# Tuning an antibody Fv against an Rrf2 family regulator

The site on this Rrf2 family transcriptional regulator from Photobacterium damselae mixes charged, polar and aromatic side chains across helices and loops. A binder has to cover the nonpolar patches while compensating the polar groups for the water it displaces. Every structure and outcome here comes from a model's prediction, with nothing measured by experiment.

Target sequence: MTGPQFIAINILIHISINKKITSRELAISTSSSVSYIEQILAVLKRDGYIKSSRGPGGGYTLNKDAKKIAIIQVLNSFNNKTLNKIEQEIYRSVYHNIKTLTLYDISQKIPSVCLEEILIN

Starting Fv: VH: QVQLQESGPGLVKPSQTLSLTCSFSGFSLGDTGYPYGWIRQPSGKGLEWLAYIIFGGLKFYNPSLKSRLTISKDTSKNQVSLKITSVTAADTAVYFCARGDVLFFAYWGQGTLVTVSS VL: DIQMTQSTSSLSASVGDRVTITCRASQRIGKNLAWYQQKPGKAVKLLIYYADSLESGVPSRFSGSGSGTDYTLTISSLQQEDFATYFCQQVYSLTLTFGQGTKLEIK

Structure prediction before any mutation:
């Protein structure tokens, strides 16, 4: 898992739990620049996982049920190459083991993550 | 809105290769990770999964048919295709293409009938 | 392969009835199960995913339940448009399998 892939999953977890969150709040929670977070959010929005909310407060919300967001598919959003034969065999095994792992499943295993906890730390 | 449309030959002679195409509208195939699958249904019978293709060119086939099946994706044409070699009367069915978010297929085509007959 | 068994091939019911359709997997599938509705000449429609989650746009009279090997689809108050064939499908393994189908007919 690369840096952008890991941060992308973190972003989606925060959005799923908090229901709505801004790029600035996400930058704090991931210890990343707002500019970098916005680059990752653009990919997630392009691929249909999130939508932006305009007006006062702004921010991002999920664009589909967390039970329909496969973790393996999110990882693919940051890897656009066709796999060679060796990579295919590795990914076949990974896919078999995590193909039904969703954003919802992960969010149920993580203690409540709220903006207050993020800002204190 | 997402729409899928199967296209096939209608009639195929035994031993020939059956070629099916699924055309998509309402979204671009691109390099998305969505699973695209083929399912068939012989007259008066149940559904039989044939193949699916996902990100990175990973392909999965029904083991009872694997040696005869080829699934492919053409992003420039916005199409997913299936070939079945050495067809027999047992391959006569309605053929569906489908897309899921995971392997729960929320989008299906209307189906196309393929008859294998001399 | 994981076999999916719908023991009832055909079921007769009247409008307003509560209907239950069952599906059994040959091994535990951990709620990795979908229910589909098929009407003649129509595209297949996803009703339920993950055993008990209702697909968007599907009426709330449809519900799913079950775990392990035993799963059910329930229609709480049958409507005229609900007469169709219903299939279960597992997605636990790399190879996908469907139940044989249960045809719901007018009594």

Binder residues are marked VH or VL, and unmarked residues belong to the target. Numbering is sequential along each chain and follows no antibody scheme. Each round mutates the running best, initially the starting Fv, and is compared with it.

## Round 1: VL N32R + VL L94S

VL N32, in CDR-L1, rests against T100, while VL L94, in CDR-L3, lies across Y95, H96 and K99. The double mutant is predicted to bind better and becomes the running best.

VL R32 hydrogen-bonds to the backbone and side chain of T100 and forms a salt bridge with D105. VL S94 hydrogen-bonds to H96. Reaching an acidic partner plausibly helps, though the two mutations' contributions cannot be separated.

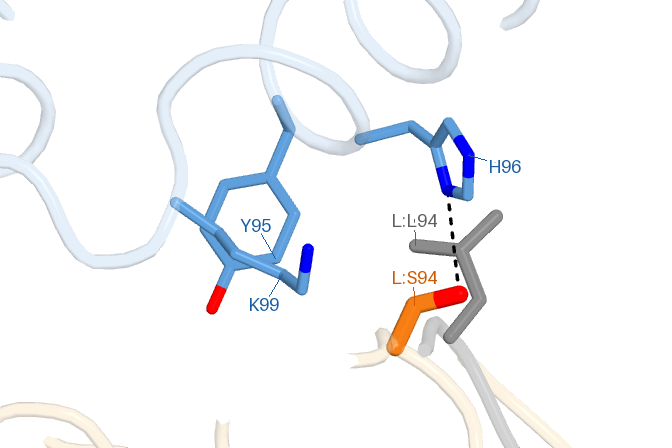
VL L94S beside Y95, H96 and K99, with the old side chain gray, the new one orange and target residues blue. The close-ups each come from a single predicted structure, whose polar contacts are dashed; some don't hold up in repeat predictions, and the text doesn't count them.

## Round 2: VH G33H + VH K59Q

VH G33, in CDR-H1, grazes Q73, and VH K59, in CDR-H2, hydrogen-bonds to R92 through its backbone. The mutations are predicted to be harmless but bring no gain, so the running best stays.

VH H33 adds hydrogen bonds to D47 and Q73, which may only repay the cost of displacing water. VH Q59 keeps the backbone bond.

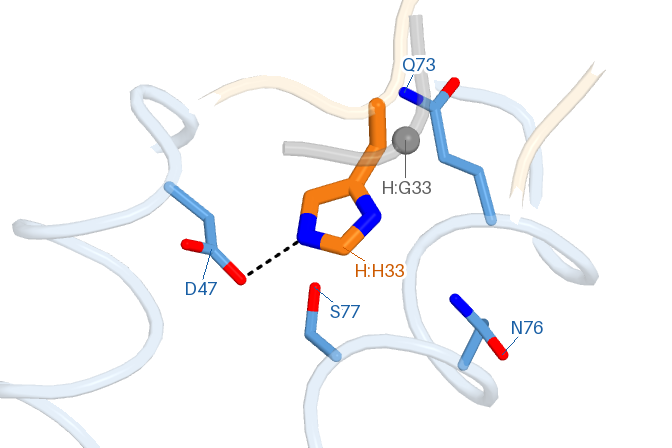
VH G33H with D47, Q73, N76 and S77.

## Round 3: VH T32L + VH D101W

VH T32, in CDR-H1, has no lasting target contact. VH D101, in CDR-H3, forms a salt bridge with K64 and leans on K68. This variant is predicted to bind worse and is dropped.

VH L32 finds no partner, and VH W101 still touches K68 but cannot pair with K64. The lost charge pair is the likelier cause.

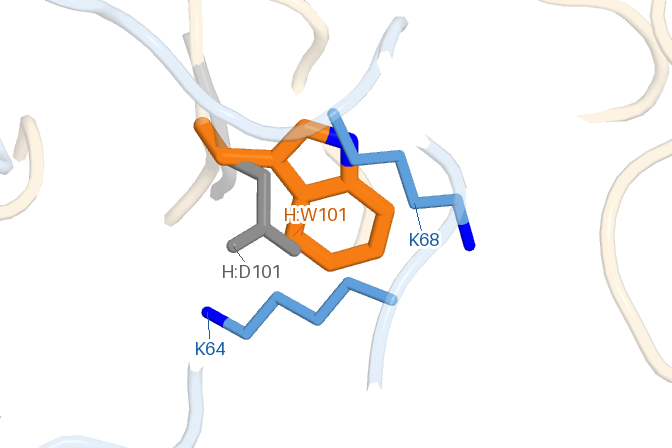
VH D101W beside K64 and K68.

## Round 4: VL Y49D + VL S94P

The framework residue VL Y49 hydrogen-bonds to D65 and lies against D65, K67 and K68. VL S94 bonds to H96 and touches K99. The prediction is for far worse binding.

VL D49 gains a salt bridge with K68, but the ring's contacts disappear, as does the bridge from VH D101 to K64. VL P94 loses the H96 bond. A new charge pair apparently cannot cover these losses.

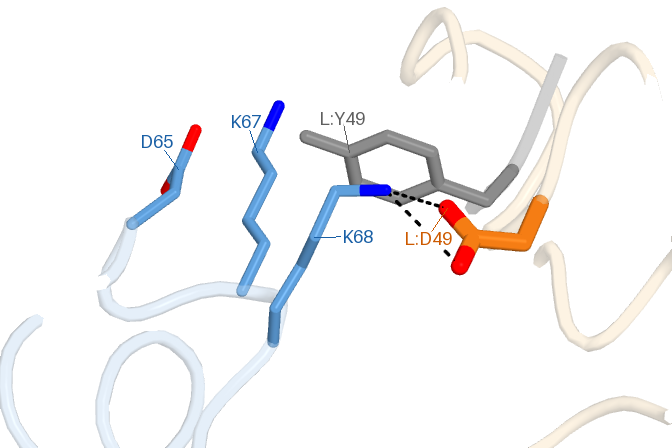
VL Y49D with D65, K67 and K68.

## Round 5: VH L103I + VL Y49N

VH L103, in CDR-H3, only brushes Y95, whereas VL Y49 engages D65, K67 and K68. Together the mutations are predicted to be harmful.

VH I103 remains marginal. VL N49 makes no stable contact, and VH D101 again loses K64. The tyrosine may both fill space and help hold the neighbouring salt bridge in place.

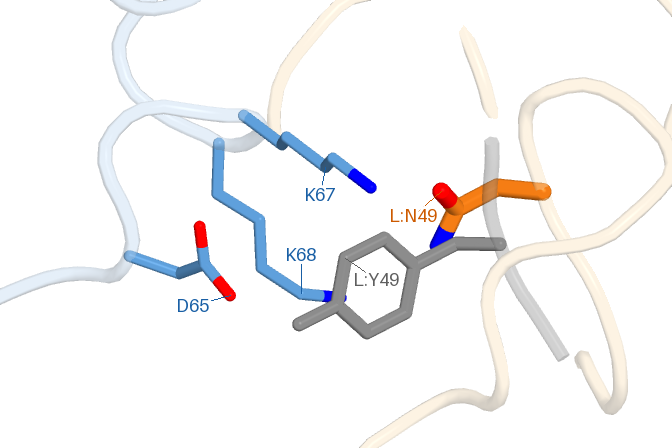
VL Y49N with D65, K67 and K68.

## Round 6: VH L58I + VL S94R

VH L58, in CDR-H2, sits against Q88, Y91 and R92, and VL S94 bonds to H96. Predicted binding is about the same, and neither mutation is kept.

VH I58 meets the same residues, as befits a similar hydrophobic side chain. VL R94 touches H96 without the hydrogen bond, suggesting that this bond is dispensable or offset by contacts gained elsewhere.

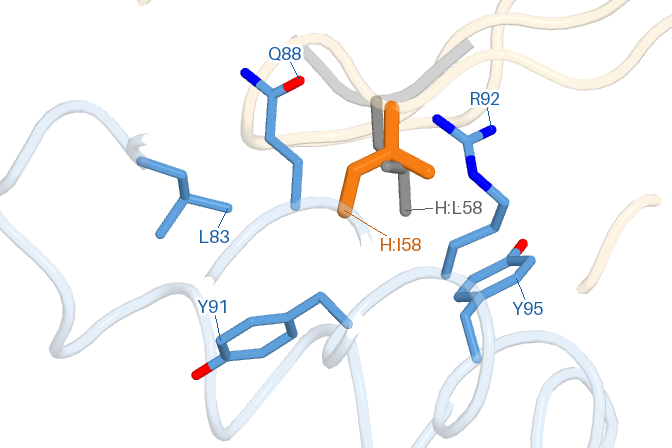
VH L58I among L83, Q88, Y91, R92 and Y95.

## Round 7: VH Y52R + VH I54V

VH Y52 and VH I54, both in CDR-H2, press against the helical residue Y95. The mutant is predicted to bind worse.

VH V54 retains its contact, but VH R52 gives up Y95 and puts a positive charge near K99. VH V102 also loses several contacts. Repulsion and poorer packing are both reasonable explanations.

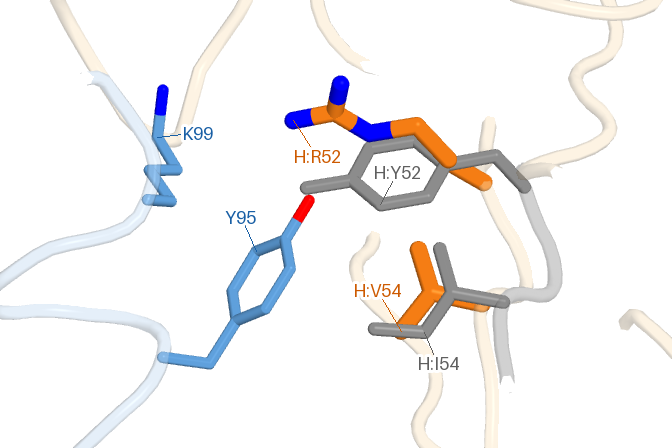
VH Y52R + VH I54V near Y95 and K99.

## Round 8: VH Y34F + VH F60L

VH Y34, in CDR-H1, skims D47, K64 and Q73. VH F60, in CDR-H2, rests on R92 and Y95. The pair is predicted to be harmless, without displacing the running best.

VH F34 stays peripheral, and VH L60 keeps Y95 while losing R92. Neither the first residue's hydroxyl nor the second's ring seems essential.

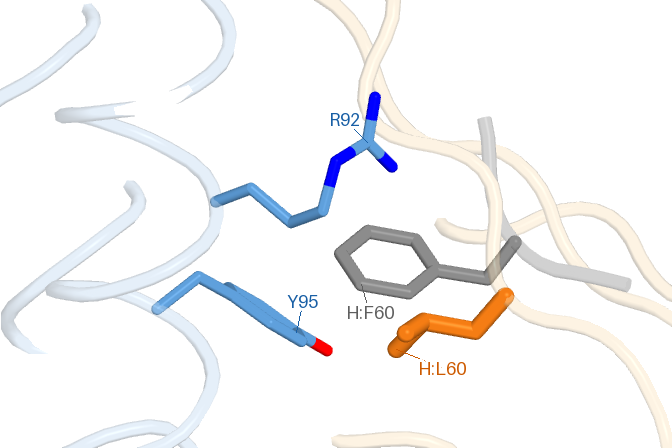
VH F60L beside R92 and Y95.

## Round 9: VH F60G + VL S94L

VH F60 contacts R92 and Y95, while VL S94, here reverting to leucine, contacts H96 and K99. The variant is predicted to bind about as well as the running best, which stands.

VH G60 has no lasting contact, and VL L94 makes only glancing ones. New backbone bonds to Q73 and T100 appear elsewhere as others vanish. The contacts do not readily explain this tolerance.

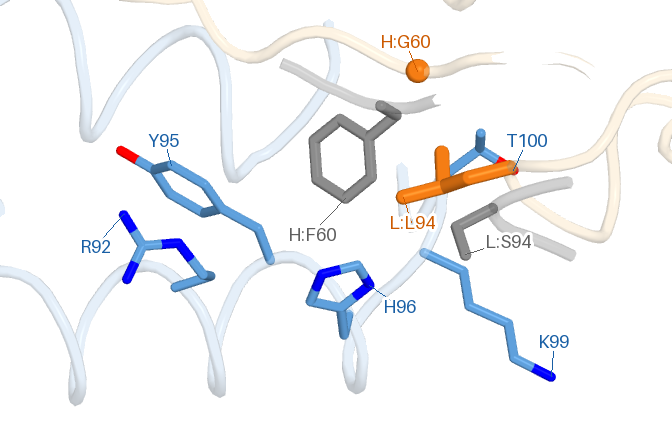
VH F60G + VL S94L with R92, Y95, H96, K99 and T100.

## Round 10: VH D101Y + VL S93W

VH D101 pairs with K64, and VL S93, in CDR-L3, just reaches K99. Introducing the two aromatics is predicted to be harmful.

VH Y101 lies against K68 with no salt bridge, and VL W93 gains nothing from its bulk. As in round 3, a ring appears to be a poor substitute for the carboxylate.

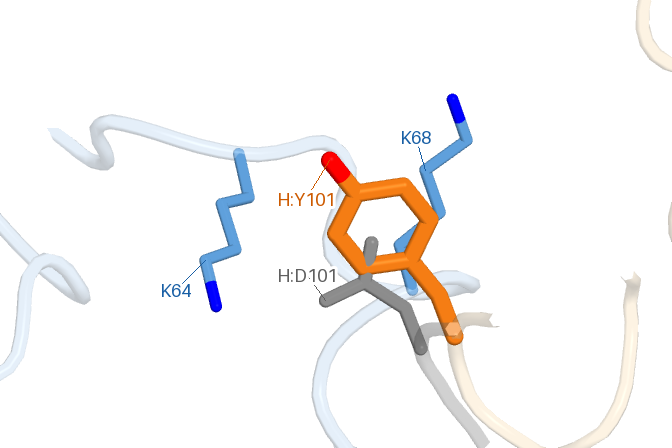
VH D101Y beside K64 and K68.

## Round 11: VL R32K + VL S93G

VL R32 bonds to T100 and pairs with D105, while VL S93 grazes K99. The new Fv is predicted to bind better, and both mutations are carried forward.

VL K32 keeps the salt bridge and the bond to the T100 backbone, losing the side-chain bond. The backbones of VL G93 and VL V91 now bond to K99 in place of VL Y92. Glycine's flexibility may let the loop settle, although the lysine could also contribute.

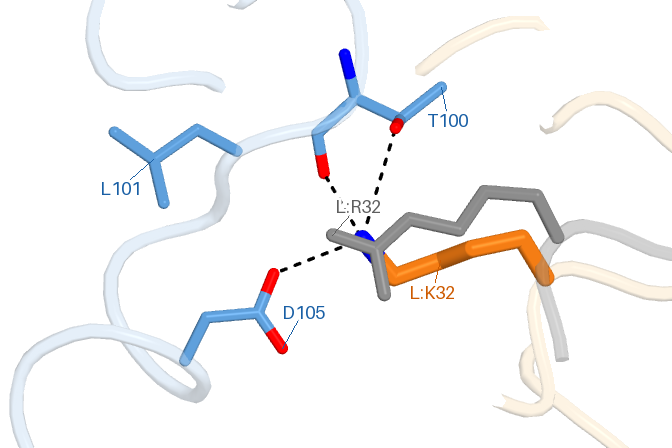
VL R32K with T100, L101 and D105.

## Round 12: VH D101L + VL D52P

Both aspartates form salt bridges, VH D101 with K64 and VL D52, in CDR-L2, with K67. Replacing them is predicted to be very harmful.

VH L101 touches only K68, and VL P52 loses hold of the target. Both lysines are deprived of an acidic partner, which probably explains the large drop. Proline may also strain the loop.

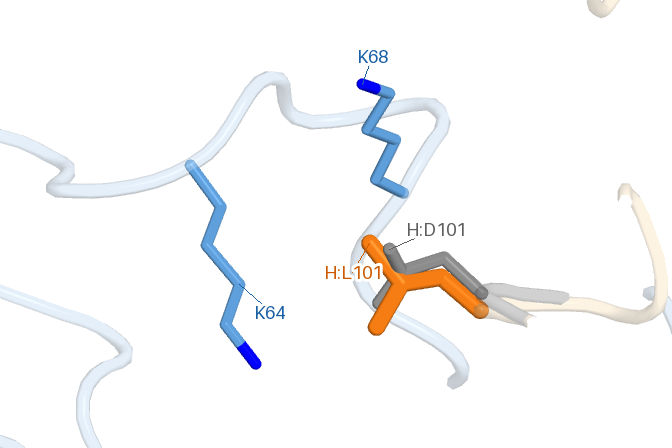
VH D101L beside K64 and K68.

## Round 13: VL Y49A + VL Y92D

VL Y49 spans D65, K67 and K68, whereas VL Y92, in CDR-L3, now only brushes K99. This combination is predicted to bind far worse.

VL A49 falls short of the target, and VL D92 remains marginal. The bridge from VH D101 to K64 disappears, as with the other replacements of VL Y49, strengthening the inference that this ring organizes its surroundings.

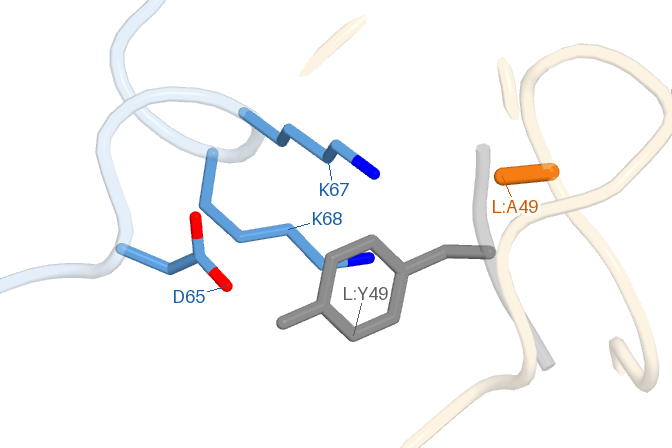
VL Y49A with D65, K67 and K68.

## Round 14: VH Y34G + VH D101R

VH Y34 lightly contacts K64 and Q73, and VH D101 engages K64 and K68. Binding is predicted to be far worse.

VH R101 still touches K68 but brings a positive charge close to K64, probably turning attraction into repulsion. VH G34 only skims Q73, and removing its ring may also loosen CDR-H1.

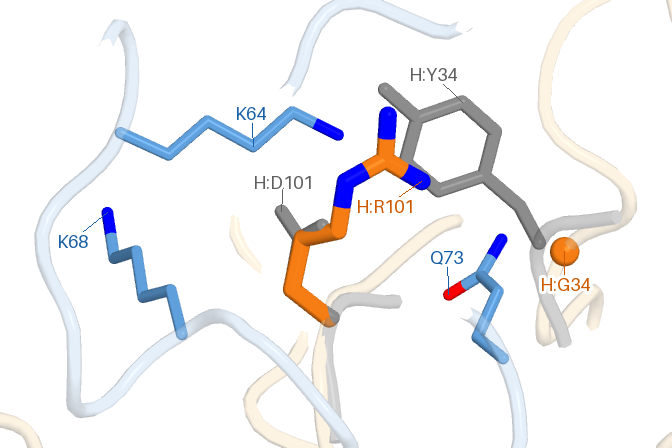
VH Y34G + VH D101R near K64, K68 and Q73.

## Round 15: VH F55Y + VH D101T

VH F55, in CDR-H2, nestles among I72, N76 and Y95, while VH D101 holds its lysine contacts. The mutant is predicted to bind worse.

VH Y55 keeps the same neighbours. VH T101 loses the salt bridge and hardly reaches K68, suggesting that polarity without charge is insufficient there.

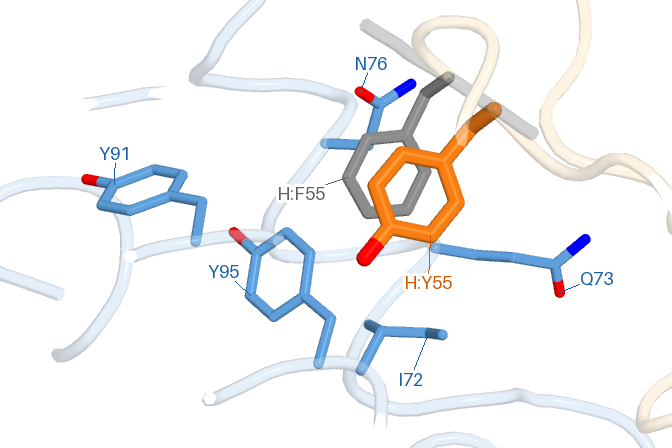
VH F55Y among I72, Q73, N76, Y91 and Y95.

## Round 16: VH G56A + VH F60Y

In CDR-H2, VH G56 grazes L83 and Q88, and VH F60 lies on R92 and Y95. The pair is predicted to be helpful and joins the running best.

VH Y60 hydrogen-bonds to H96 and rests against H96 and K99. VH A56 makes no stable contact, but VH I54 shifts to I72 and VH L58 gains Y95. Since losing the phenyl ring is tolerated in rounds 8 and 9, the gain may come from the new hydroxyl, a repositioned loop, or both.

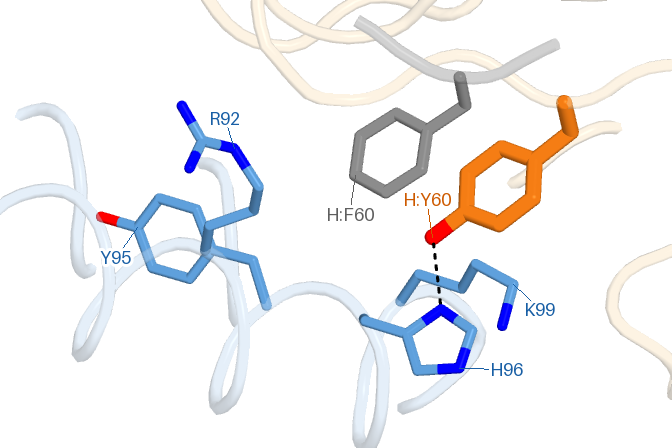
VH F60Y with R92, Y95, H96 and K99.

## Round 17: VH G33A + VH V102I

VH G33 brushes Q73, and VH V102, in CDR-H3, fits among K68, A70, T100 and T102. These small enlargements are predicted to be harmful and are dropped.

VH A33 gains a backbone bond to Q73 as VH T32 loses its own. VH I102 loses T102, and several contact shifts from round 16 reverse. Extra bulk at either position may disturb a close fit.

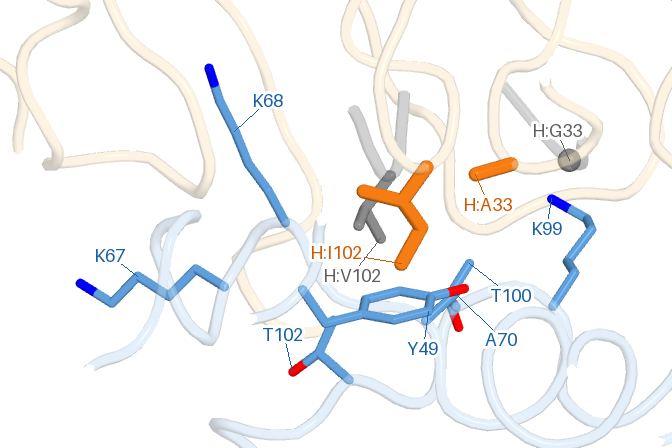
VH G33A + VH V102I with target residues including K68, A70, T100 and T102.

## The final design

The overall best comes from round 16 and carries VH G56A + VH F60Y + VL N32K + VL S93G + VL L94S. It is predicted to bind far better than the start, and its interface is modelled with confidence.

Final Fv: VH: QVQLQESGPGLVKPSQTLSLTCSFSGFSLGDTGYPYGWIRQPSGKGLEWLAYIIFAGLKYYNPSLKSRLTISKDTSKNQVSLKITSVTAADTAVYFCARGDVLFFAYWGQGTLVTVSS VL: DIQMTQSTSSLSASVGDRVTITCRASQRIGKKLAWYQQKPGKAVKLLIYYADSLESGVPSRFSGSGSGTDYTLTISSLQQEDFATYFCQQVYGSTLTFGQGTKLEIK

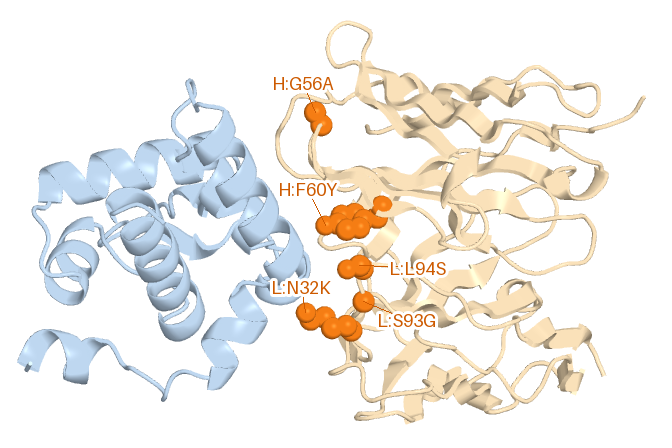
The whole final complex, with the target pale blue, the binder pale orange and side chains that differ from the start as orange spheres.

## What this target wants

The predictions favor acidic partners for the target's lysine cluster: VH D101 for K64, VL D52 for K67 and the untested VL E55 for K68, with tyrosine at VL 49 lying alongside. Every variant replacing VH D101 or VL Y49 is predicted to bind worse. Because mutations always come in pairs, these recurring patterns are the strongest evidence.

The favored designs also place a long, positive side chain at VL 32 to reach T100 and D105, glycine at VL 93 beside K99, and tyrosine at VH 60 to bond with H96. Compact VH V102 and hydrophobic VH I54, VH F55 and VH L58 supply packing. VH 59 and VL 94 appear more permissive.

The predictions argue against positive charge at VH 101 or VH 52, where it faces target lysines, and against neutral replacements of VH D101 or small residues at VL 49. Proline at VL 52 and extra bulk at VH 102 also look unfavorable, though each rests on a single paired variant.